The site on this target asks a binder to do two things at once. Part of it is a greasy, shallow surface made by Val51, Ala53, Ala87 and Pro108. Around that lie groups that prefer polar or charged partners: the hydroxyls of Tyr28 and Tyr105, the acids Asp35, Asp39, Glu55 and Glu110, and the base Lys18. A binder has to cover the first without stranding the second. The target is an (S)-ureidoglycine aminohydrolase cupin domain-containing protein from Pseudonocardia, and the sequence used may be one domain of it. Cupins are named for their barrel-like fold of beta strands.

Target sequence: MSQLLGNAFSAELDWKPKTPTLRTGARYLDSLTADTAVDVWGAEVGEYEGVTADEIFVVLEGKAEVTFHRTGETIVIGPGDIVRLFAGDTDTWRTIETIRKVSFYVPPVESGS

The binder is a nanobody of 116 residues, numbered here straight along the chain.

Starting binder sequence: EVQLVESGGGQVETGGSLRLSCQASGSILSLNFVAWFRQRPGKEREFVATIAGKTGVTTYGSSVKGRFTISRDNAKSTVYLQMNSLKPEDTAVYYCYAKRFSDDSWGQGTQVTVSS

Folding the sequences together gives this model.
């Protein structure tokens, strides 16, 4: 098998409705274990709430505000930003320009200790 | 895409108990986690509890810790929420949620009503 998994900028995403007015999309590049994987993900302009997994992502394209409900923190993310998410947390995404990101799903860690 | 079906909701008096069930169409071991959320009347949906798919590690929201217990039966592909010492403020629609990387699923929800 090739060690080249794909190209995060050009991967074709499977877009599906997330709300009546916006879609999100994904393309798995590799599913390594039950709790680790690499995918490319996208979200259209608009606002929605989500539930997070243990994940690190790098933004490739777009712009969004993300509010983390546990802390109340809002960040503005764009190309090059690296973000850590924790399983079971919730957030609100306000996507300003269509997002494309590469995501690395990672094994669980102790939350909040 | 995993399908989730909740059951076990109903009406109960303050101080009572209920057990909710969430049956998944696939193996719980292949999920990042299964969780319970709830939506109280006029409120935003809020976190209740999680159970990790692979490890079985559990976490709880502060308002339910010590009263609610999440558990699973992997052979039946079922996650449970044991709710004890119920209060009127626990009245809500309870939703089962499953996450596998960027894929997720919500159940239809089950009503729990706690009377005074």
């Amino acid at each position: 098998m090739s060690q080249l998994l794909g190209n995060a900028f050009s991967a074709e995403l499977d877009w599906k409705p997330k709300t009546p007015t916006l879609r999100t999309g994904a393309r798995y590049l590799d599913s390594l274990t039950a709790d680790t994987a690499v995918d490319v993900w996208g979200a259209e302009v608009g606002e929605y709430e989500g539930v997070t997994a243990d994940e690190i992502f790098v933004v490739l394209e777009g712009k969004a505000e993300v509010t983390f409900h546990r802390t109340g923190e809002t960040i503005v993310i764009g190309p090059g930003d690296i973000v850590r998410l924790f399983a079971g947390d919730t957030d609100t995404w306000r996507t300003i320009e269509t997002i494309r990101k590469v995501s690395f799903y990672v094994p669980p860690v102790e939350s909040g200790s | 895409e995993v399908q989730l079906v909740e059951s076990g909701g109903g009406q109960v008096e303050t101080g009572g108990s209920l057990r909710l069930s969430c049956q998944a169409s696939g193996s719980i071991l292949s999920l990042n986690f299964v969780a319970w959320f709830r939506q109280r009347p006029g409120k935003e949906r809020e976190f209740v509890a999680t159970i990790a798919g692979k490890t079985g590690v559990t976490t709880y929201g502060s308002s339910v810790k010590g009263r609610f217990t999440i558990s699973r039966d992997n052979a039946k592909s079922t996650v449970y929420l044991q709710m004890n010492s119920l209060k009127p403020e626990d009245t809500a629609v309870y939703y089962c949620y499953a996450k596998r990387f960027s894929d997720d699923s919500w159940g239809q929800g089950t009503q729990v009503t706690v009377s005074s």

No experiment stands behind these notes: the structures and the effects on binding are all computed by a model.

In the starting model, binder Phe33 (CDR1) covers target Val51, Thr52, Ala53 and Ala87, with binder Phe37, Tyr97 and Trp106 also touching Val51. In CDR3, Lys99 bonds to the backbone of Val51, Phe101 sits among Tyr28, Asp35, Thr36, Ala37 and Tyr105, Ser102 and Asp103 make hydrogen bonds, and Asp104 pairs with Lys18. Each mutant below is built on the best design so far.

The first mutant carries K54R and V57I, both in CDR2. It comes out ahead in the prediction and becomes the best design so far. Lys54 only grazes target Asp35, whereas Arg54 forms a salt bridge with it and rests against Ala34. Val57 has no lasting contact; Ile57 reaches Pro108 and Glu110. A plausible reason is the new charge pairing plus a little more greasy surface, but the two mutations arrive together and their shares can't be separated here.

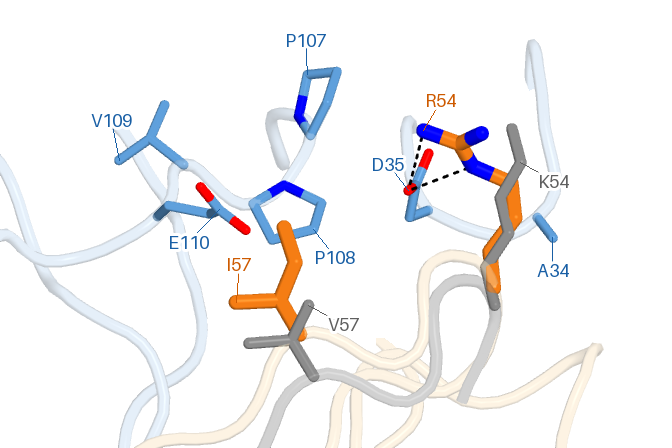
Close-up of K54R and V57I near target residues Ala34, Asp35, Pro107, Pro108, Val109 and Glu110, with the old side chains gray, the new ones orange and the target blue. These views use one predicted model apiece and draw its polar contacts as dashes; the text follows the consensus of the predictions, so the two can differ.

The next mutant pairs R54K in CDR2 with F101G in CDR3. It is computed to be strongly unfavorable, so the best design so far stays. Lys54 still touches Asp35 but loses the salt bridge. Phe101 had covered Tyr28, Asp35, Thr36, Ala37 and Tyr105; Gly101 keeps only a backbone hydrogen bond to Tyr28. Glycine has no side chain to fill that space, which probably hurts, though the pair doesn't say how much each mutation costs.

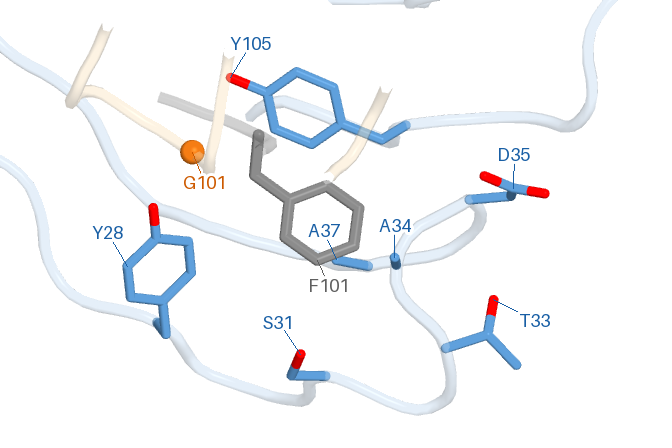
Close-up of F101G near target residues Tyr28, Ser31, Thr33, Ala34, Asp35, Ala37 and Tyr105.

R100D swaps a positive side chain for a negative one in CDR3. This mutant falls far behind in the prediction and is dropped. Arg100 contributes a hydrogen bond from its backbone to target Tyr28, and Asp100 loses it. Binder Arg54 also lets go of Asp35. Reversing a charge may disturb the loop and its surroundings, but the contacts don't show how.

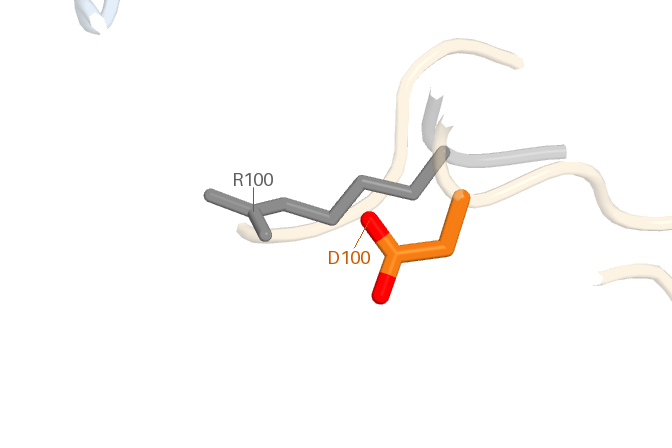
Close-up of R100D, where no target residue is close enough to be drawn.

A52H puts a larger, polar ring in CDR2, where Ala52 rests on target Pro108. The mutant comes out behind in the prediction, and Ala52 is kept. His52 holds on to Pro108 and even gains a hydrogen bond to Asp35, while neighboring Ile57 loses its touch on Glu110. An added bond is evidently no guarantee of a better score; the extra bulk may cost more than it brings.

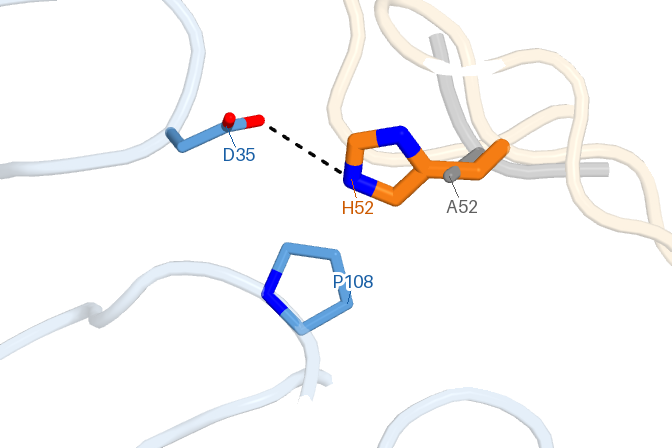
Close-up of A52H near target residues Asp35 and Pro108.

K99R exchanges one positive side chain for another in CDR3. It is computed to be favorable, and Arg99 joins the best design so far. Both side chains bond to the backbone of target Val51. Lys99 also touches Val51, Thr52 and Ala53, while Arg99 keeps only Ala53 of these. By contact alone the mutant looks slightly poorer, so the listed contacts don't explain the gain.

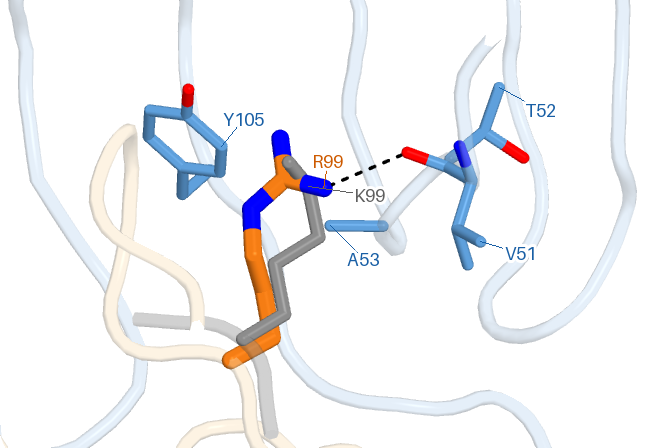
Close-up of K99R near target residues Val51, Thr52, Ala53 and Tyr105.

Here I57R in CDR2 comes with Y97I at the start of CDR3. The mutant is predicted to be far worse, and neither mutation is kept. Ile57 leaves Pro108 and Glu110, and Arg57 ends up near target Arg70, a like charge that should repel it. Tyr97 had touched Val51; Ile97 has no lasting contact. The whole binder shifts, and Phe33 loses Ala87. Either mutation could be responsible, or both.

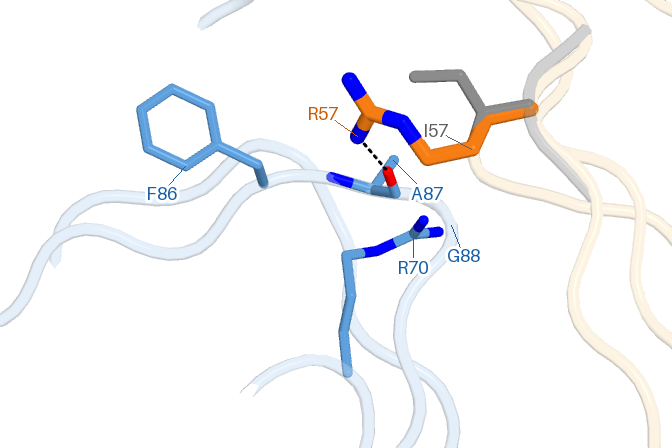
Close-up of I57R near target residues Arg70, Phe86, Ala87 and Gly88, with the old binder laid onto the new pose.

Y97P tests position 97 alone. The mutant lands far behind in the prediction, so Tyr97 remains. Pro97 still touches target Val51, and Arg99 even gains a salt bridge with Glu55, yet Phe101 loses Asp35 and Thr36, and Ile57 loses Glu110. Proline is rigid and lacks tyrosine's aromatic ring, so a strained loop is one likely cause.

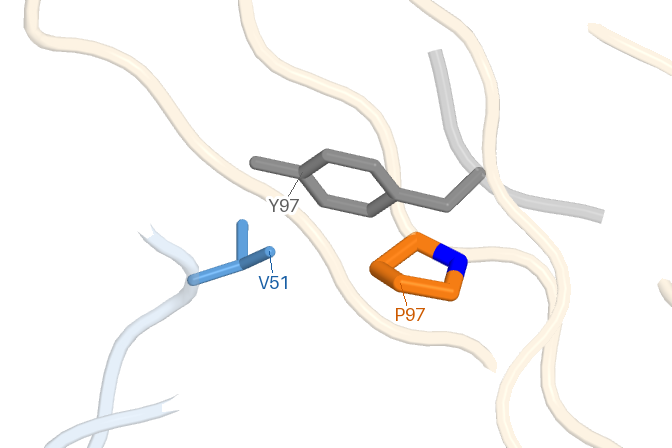
Close-up of Y97P near target residue Val51.

F101L trades an aromatic side chain for a smaller, branched one in CDR3. It comes out ahead in the prediction, and Leu101 is carried forward. Phe101 touches Tyr28, Asp35, Thr36, Ala37 and Tyr105; Leu101 keeps Tyr28, Ala37 and Tyr105, adds Ala34, and gains a backbone hydrogen bond to Tyr105. Nearby, binder Asn32 now bonds to the backbone of Ala34, and Asp103 bonds to Tyr28. The smaller side chain may simply let its neighbors settle closer.

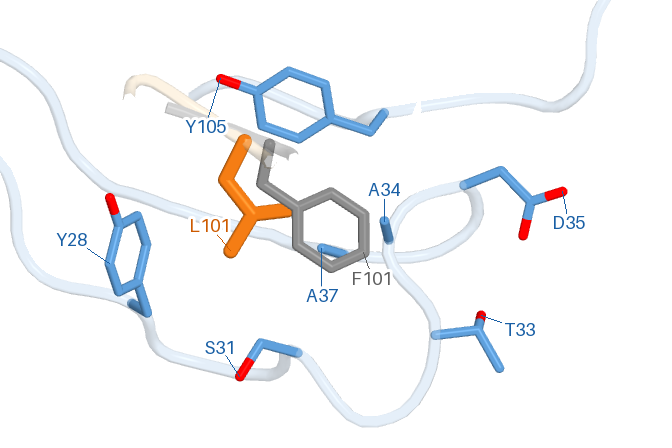
Close-up of F101L near target residues Tyr28, Ser31, Thr33, Ala34, Asp35, Ala37 and Tyr105.

A52L returns to the small CDR2 residue beside Pro108, this time with a greasy replacement. The mutant is computed to be strongly unfavorable and is set aside. Leu52 has no lasting contact with the target at all, and the losses spread: Asn32 and Leu101 leave Ala34, and Asp103 loses Tyr28. Since leucine suits a greasy surface, size is the likelier problem, as it may have been with histidine.

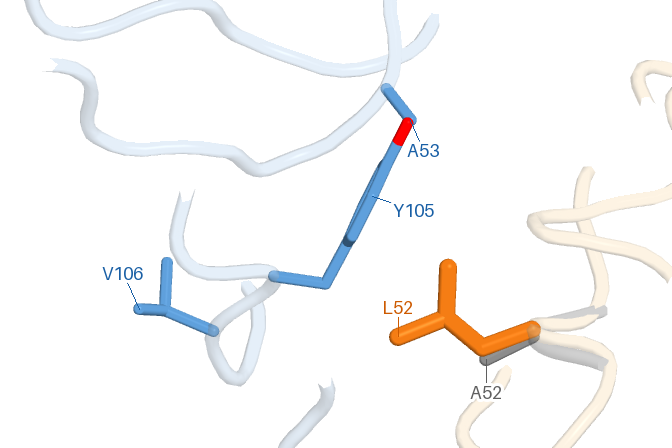
Close-up of A52L near target residues Ala53, Tyr105 and Val106, with the old binder laid onto the new pose.

R99I removes the charge at position 99 in CDR3. It is predicted to be far worse, and Arg99 stays. Arg99 bonds to the backbone of target Val51 and rests on Ala53; with Ile99 the model can't settle on a reliable placement for the binder, so no new contacts can be read. Isoleucine can't make that side-chain hydrogen bond, which is a reasonable suspect.

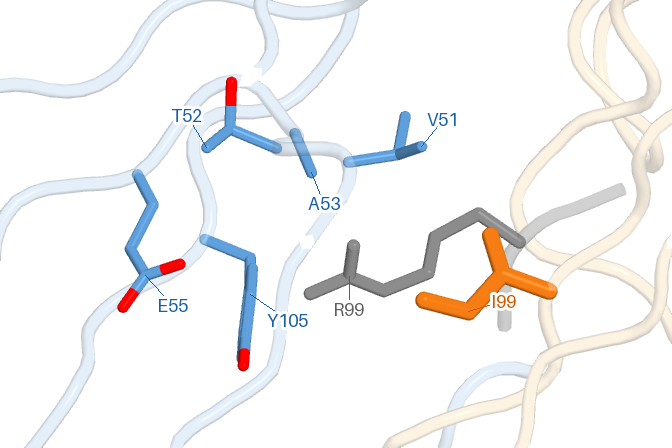
Close-up of R99I near target residues Val51, Thr52, Ala53, Glu55 and Tyr105.

This mutant combines F33I in CDR1 with S102Y in CDR3. It drops far behind in the prediction, and the best design so far is unchanged. Phe33 spans Val51, Thr52, Ala53, Ala87 and Gly88, while Ser102 bonds to Tyr28 through its side chain and to Tyr105 through its backbone. The modelled complex is again too uncertain to give new contacts. Losing a broad ring and crowding a small polar spot are both possible causes, and this pair can't tell them apart.

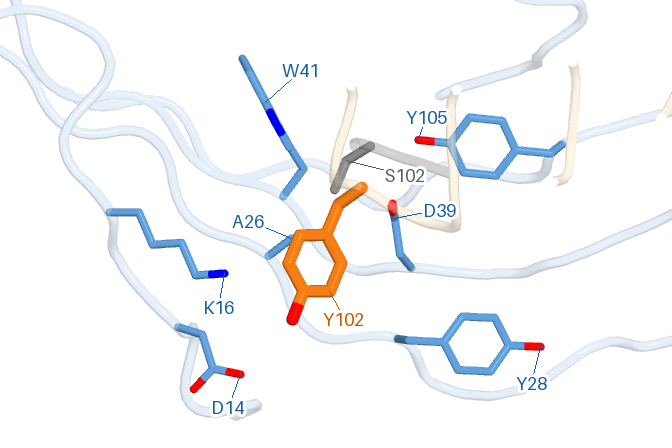
Close-up of S102Y near target residues Asp14, Lys16, Ala26, Tyr28, Asp39, Trp41 and Tyr105.

R54I takes the charge from position 54 in CDR2. The mutant comes out behind in the prediction, though not drastically, and Arg54 is kept. Ile54 rests on target Thr33 and Asp35, so contact survives, but the salt bridge with Asp35 is gone. A greasy side chain against an acid is a poor match in charge, which fits the result.

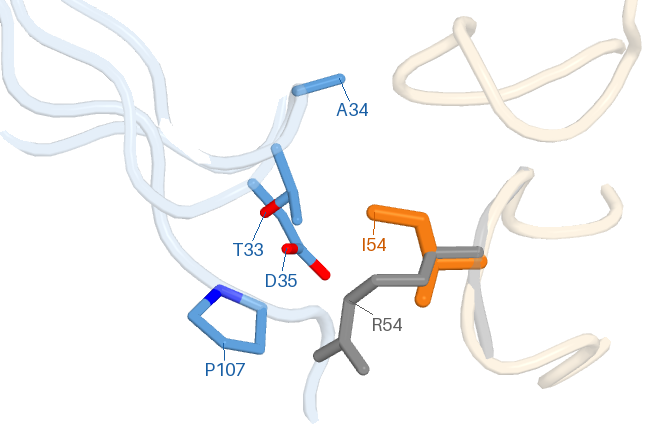
Close-up of R54I near target residues Thr33, Ala34, Asp35 and Pro107.

R99V and S102K change two CDR3 positions together. The computed result is strongly unfavorable, and both mutations are dropped. Arg99's bond to the Val51 backbone and Ser102's bonds to Tyr28 and Tyr105 have no readable successors, because the placement is unreliable. Valine, like isoleucine, can't replace arginine's hydrogen bond; what Lys102 adds to the damage stays unknown.

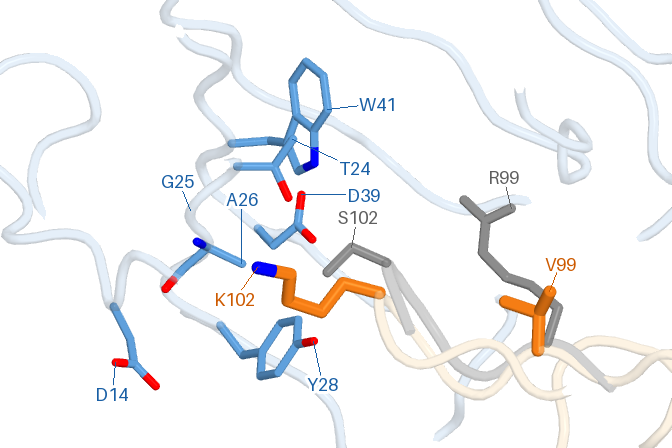
Close-up of S102K and R99V near target residues Asp14, Thr24, Gly25, Ala26, Tyr28, Asp39 and Trp41, with the variant laid onto the earlier design's pose.

I57V trims one carbon from a greasy CDR2 side chain. The prediction barely separates this mutant from the best design so far, which stays as it is. Val57 keeps Pro108 and gives up Glu110. The two side chains are alike in character, so a near tie is unsurprising. It also hints that K54R supplied more of the first mutant's gain than V57I did, though the surrounding design has changed since.

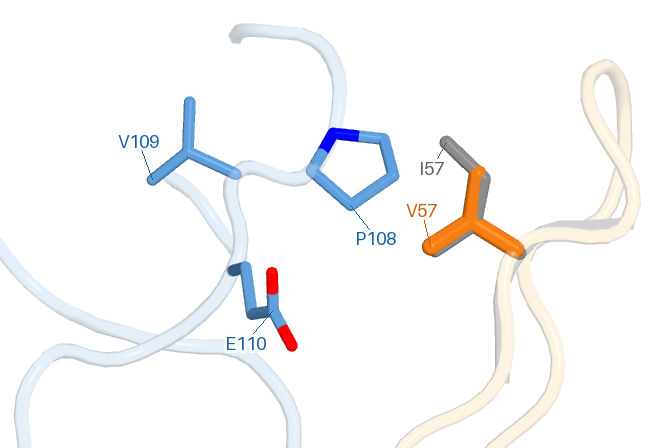
Close-up of I57V near target residues Pro108, Val109 and Glu110.

F33V tests the CDR1 aromatic by itself. This mutant is predicted to be far worse, and Phe33 stays. Where Phe33 covers Val51, Thr52, Ala53, Ala87 and Gly88, Val33 only grazes Ala87. Arg99 gains a salt bridge with Glu55 and a hydrogen bond to Tyr105, and Ser102 bonds to Asp39, but these don't make up the difference. Valine is probably too small to cover the greasy patch.

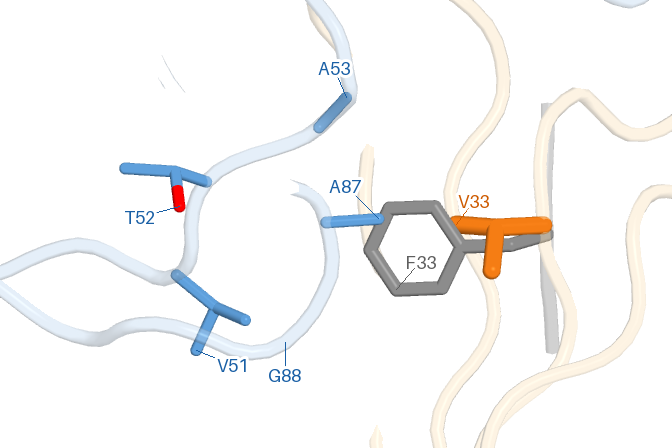
Close-up of F33V near target residues Val51, Thr52, Ala53, Ala87 and Gly88.

N32Y replaces a small polar CDR1 side chain with a large aromatic one. It is computed to be strongly unfavorable, and Asn32 remains. Asn32 bonds to the backbone of Ala34 and rests against that residue. Tyr32 makes more contacts, touching Asp35, Ala53 and Tyr105 and bonding to the backbones of Asp54 and Val106. Meanwhile Phe33 loses Thr52 and Ala87, and Phe37 loses Gly88. The bulky newcomer seems to displace the greasy core.

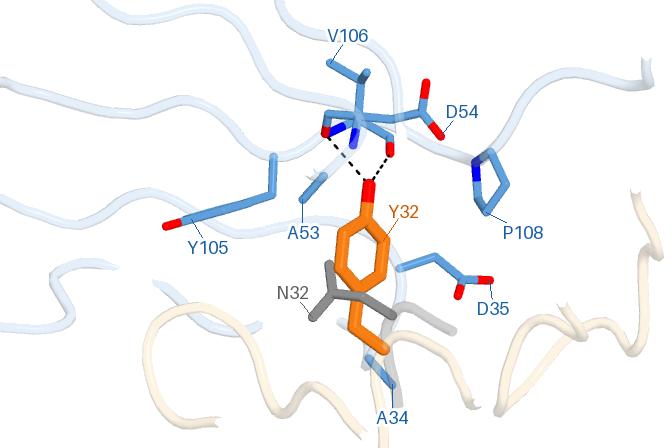
Close-up of N32Y near target residues Ala34, Asp35, Ala53, Asp54, Tyr105, Val106 and Pro108.

D104L puts a greasy side chain in place of an acid near the end of CDR3. The mutant falls far behind in the prediction, and Asp104 is retained. In the best design so far, Asp104 is only loosely near target Lys18, the partner it pairs with in the starting model. Leu104 touches Ala53 instead, and the binder sits differently on the target. Losing a negative charge near a lysine may contribute, but so slight a contact doesn't explain so large a drop.

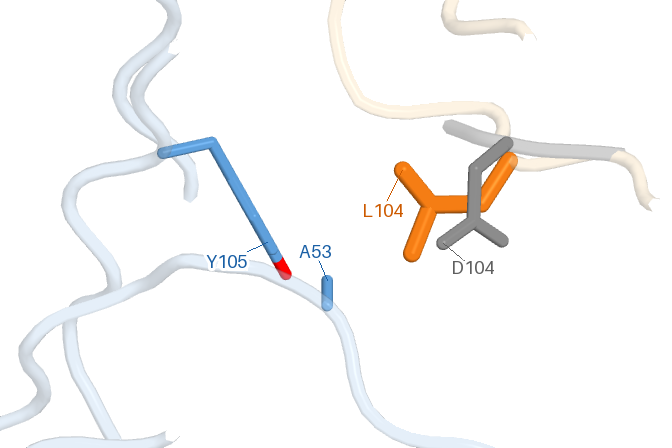
Close-up of D104L near target residues Ala53 and Tyr105, with the old binder laid onto the new pose.

The overall best is therefore the design with K54R, V57I, K99R and F101L, predicted with confidence in its interface to be far better than the start.

Final binder sequence: EVQLVESGGGQVETGGSLRLSCQASGSILSLNFVAWFRQRPGKEREFVATIAGRTGITTYGSSVKGRFTISRDNAKSTVYLQMNSLKPEDTAVYYCYARRLSDDSWGQGTQVTVSS

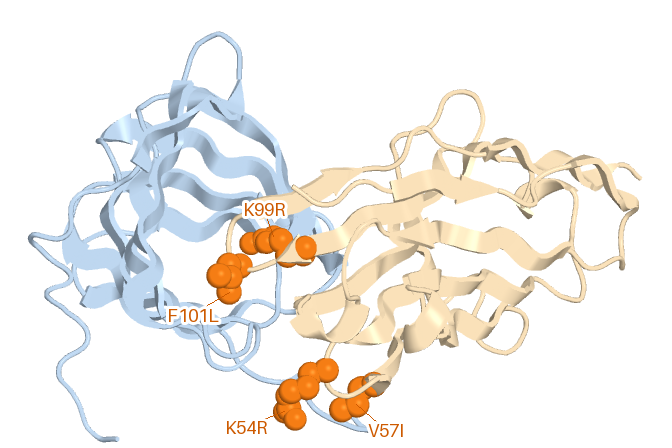
The whole final complex, with the target pale blue, the binder pale orange and the side chains that differ from the start shown as orange spheres.

What the predictions favor on this target is a greasy center with well-placed polar contacts around it. Position 33 wants a broad aromatic: Phe33 covers the patch from Val51 to Gly88, and valine alone is far too little. Position 97 favors tyrosine over proline; isoleucine there was tried only alongside I57R. Position 101 wants a mid-sized greasy side chain, with leucine ahead of phenylalanine, while glycine's failure is shared with R54K.

Position 99 needs a positive side chain that can bond to the Val51 backbone. Arginine is favored over lysine, and isoleucine alone loses the reliable placement. Position 54 favors arginine, which can pair with Asp35; isoleucine is worse, and lysine was compared only in company with other mutations. Position 57 accepts isoleucine or valine about equally, and arginine there remains a doubtful choice because Y97I came with it.

Small side chains matter too. The predictions favor alanine at 52, over both histidine and leucine, and asparagine at 32, over tyrosine. Ser102 makes useful-looking bonds, but its replacements always came with another mutation, so its own worth is unsettled. Arg100 and Asp104 are best left alone, even though their contacts only partly say why. Above all, avoid judging a mutation by the contacts it adds: His52 and Tyr32 both gained hydrogen bonds and still came out behind, each as contacts elsewhere were lost.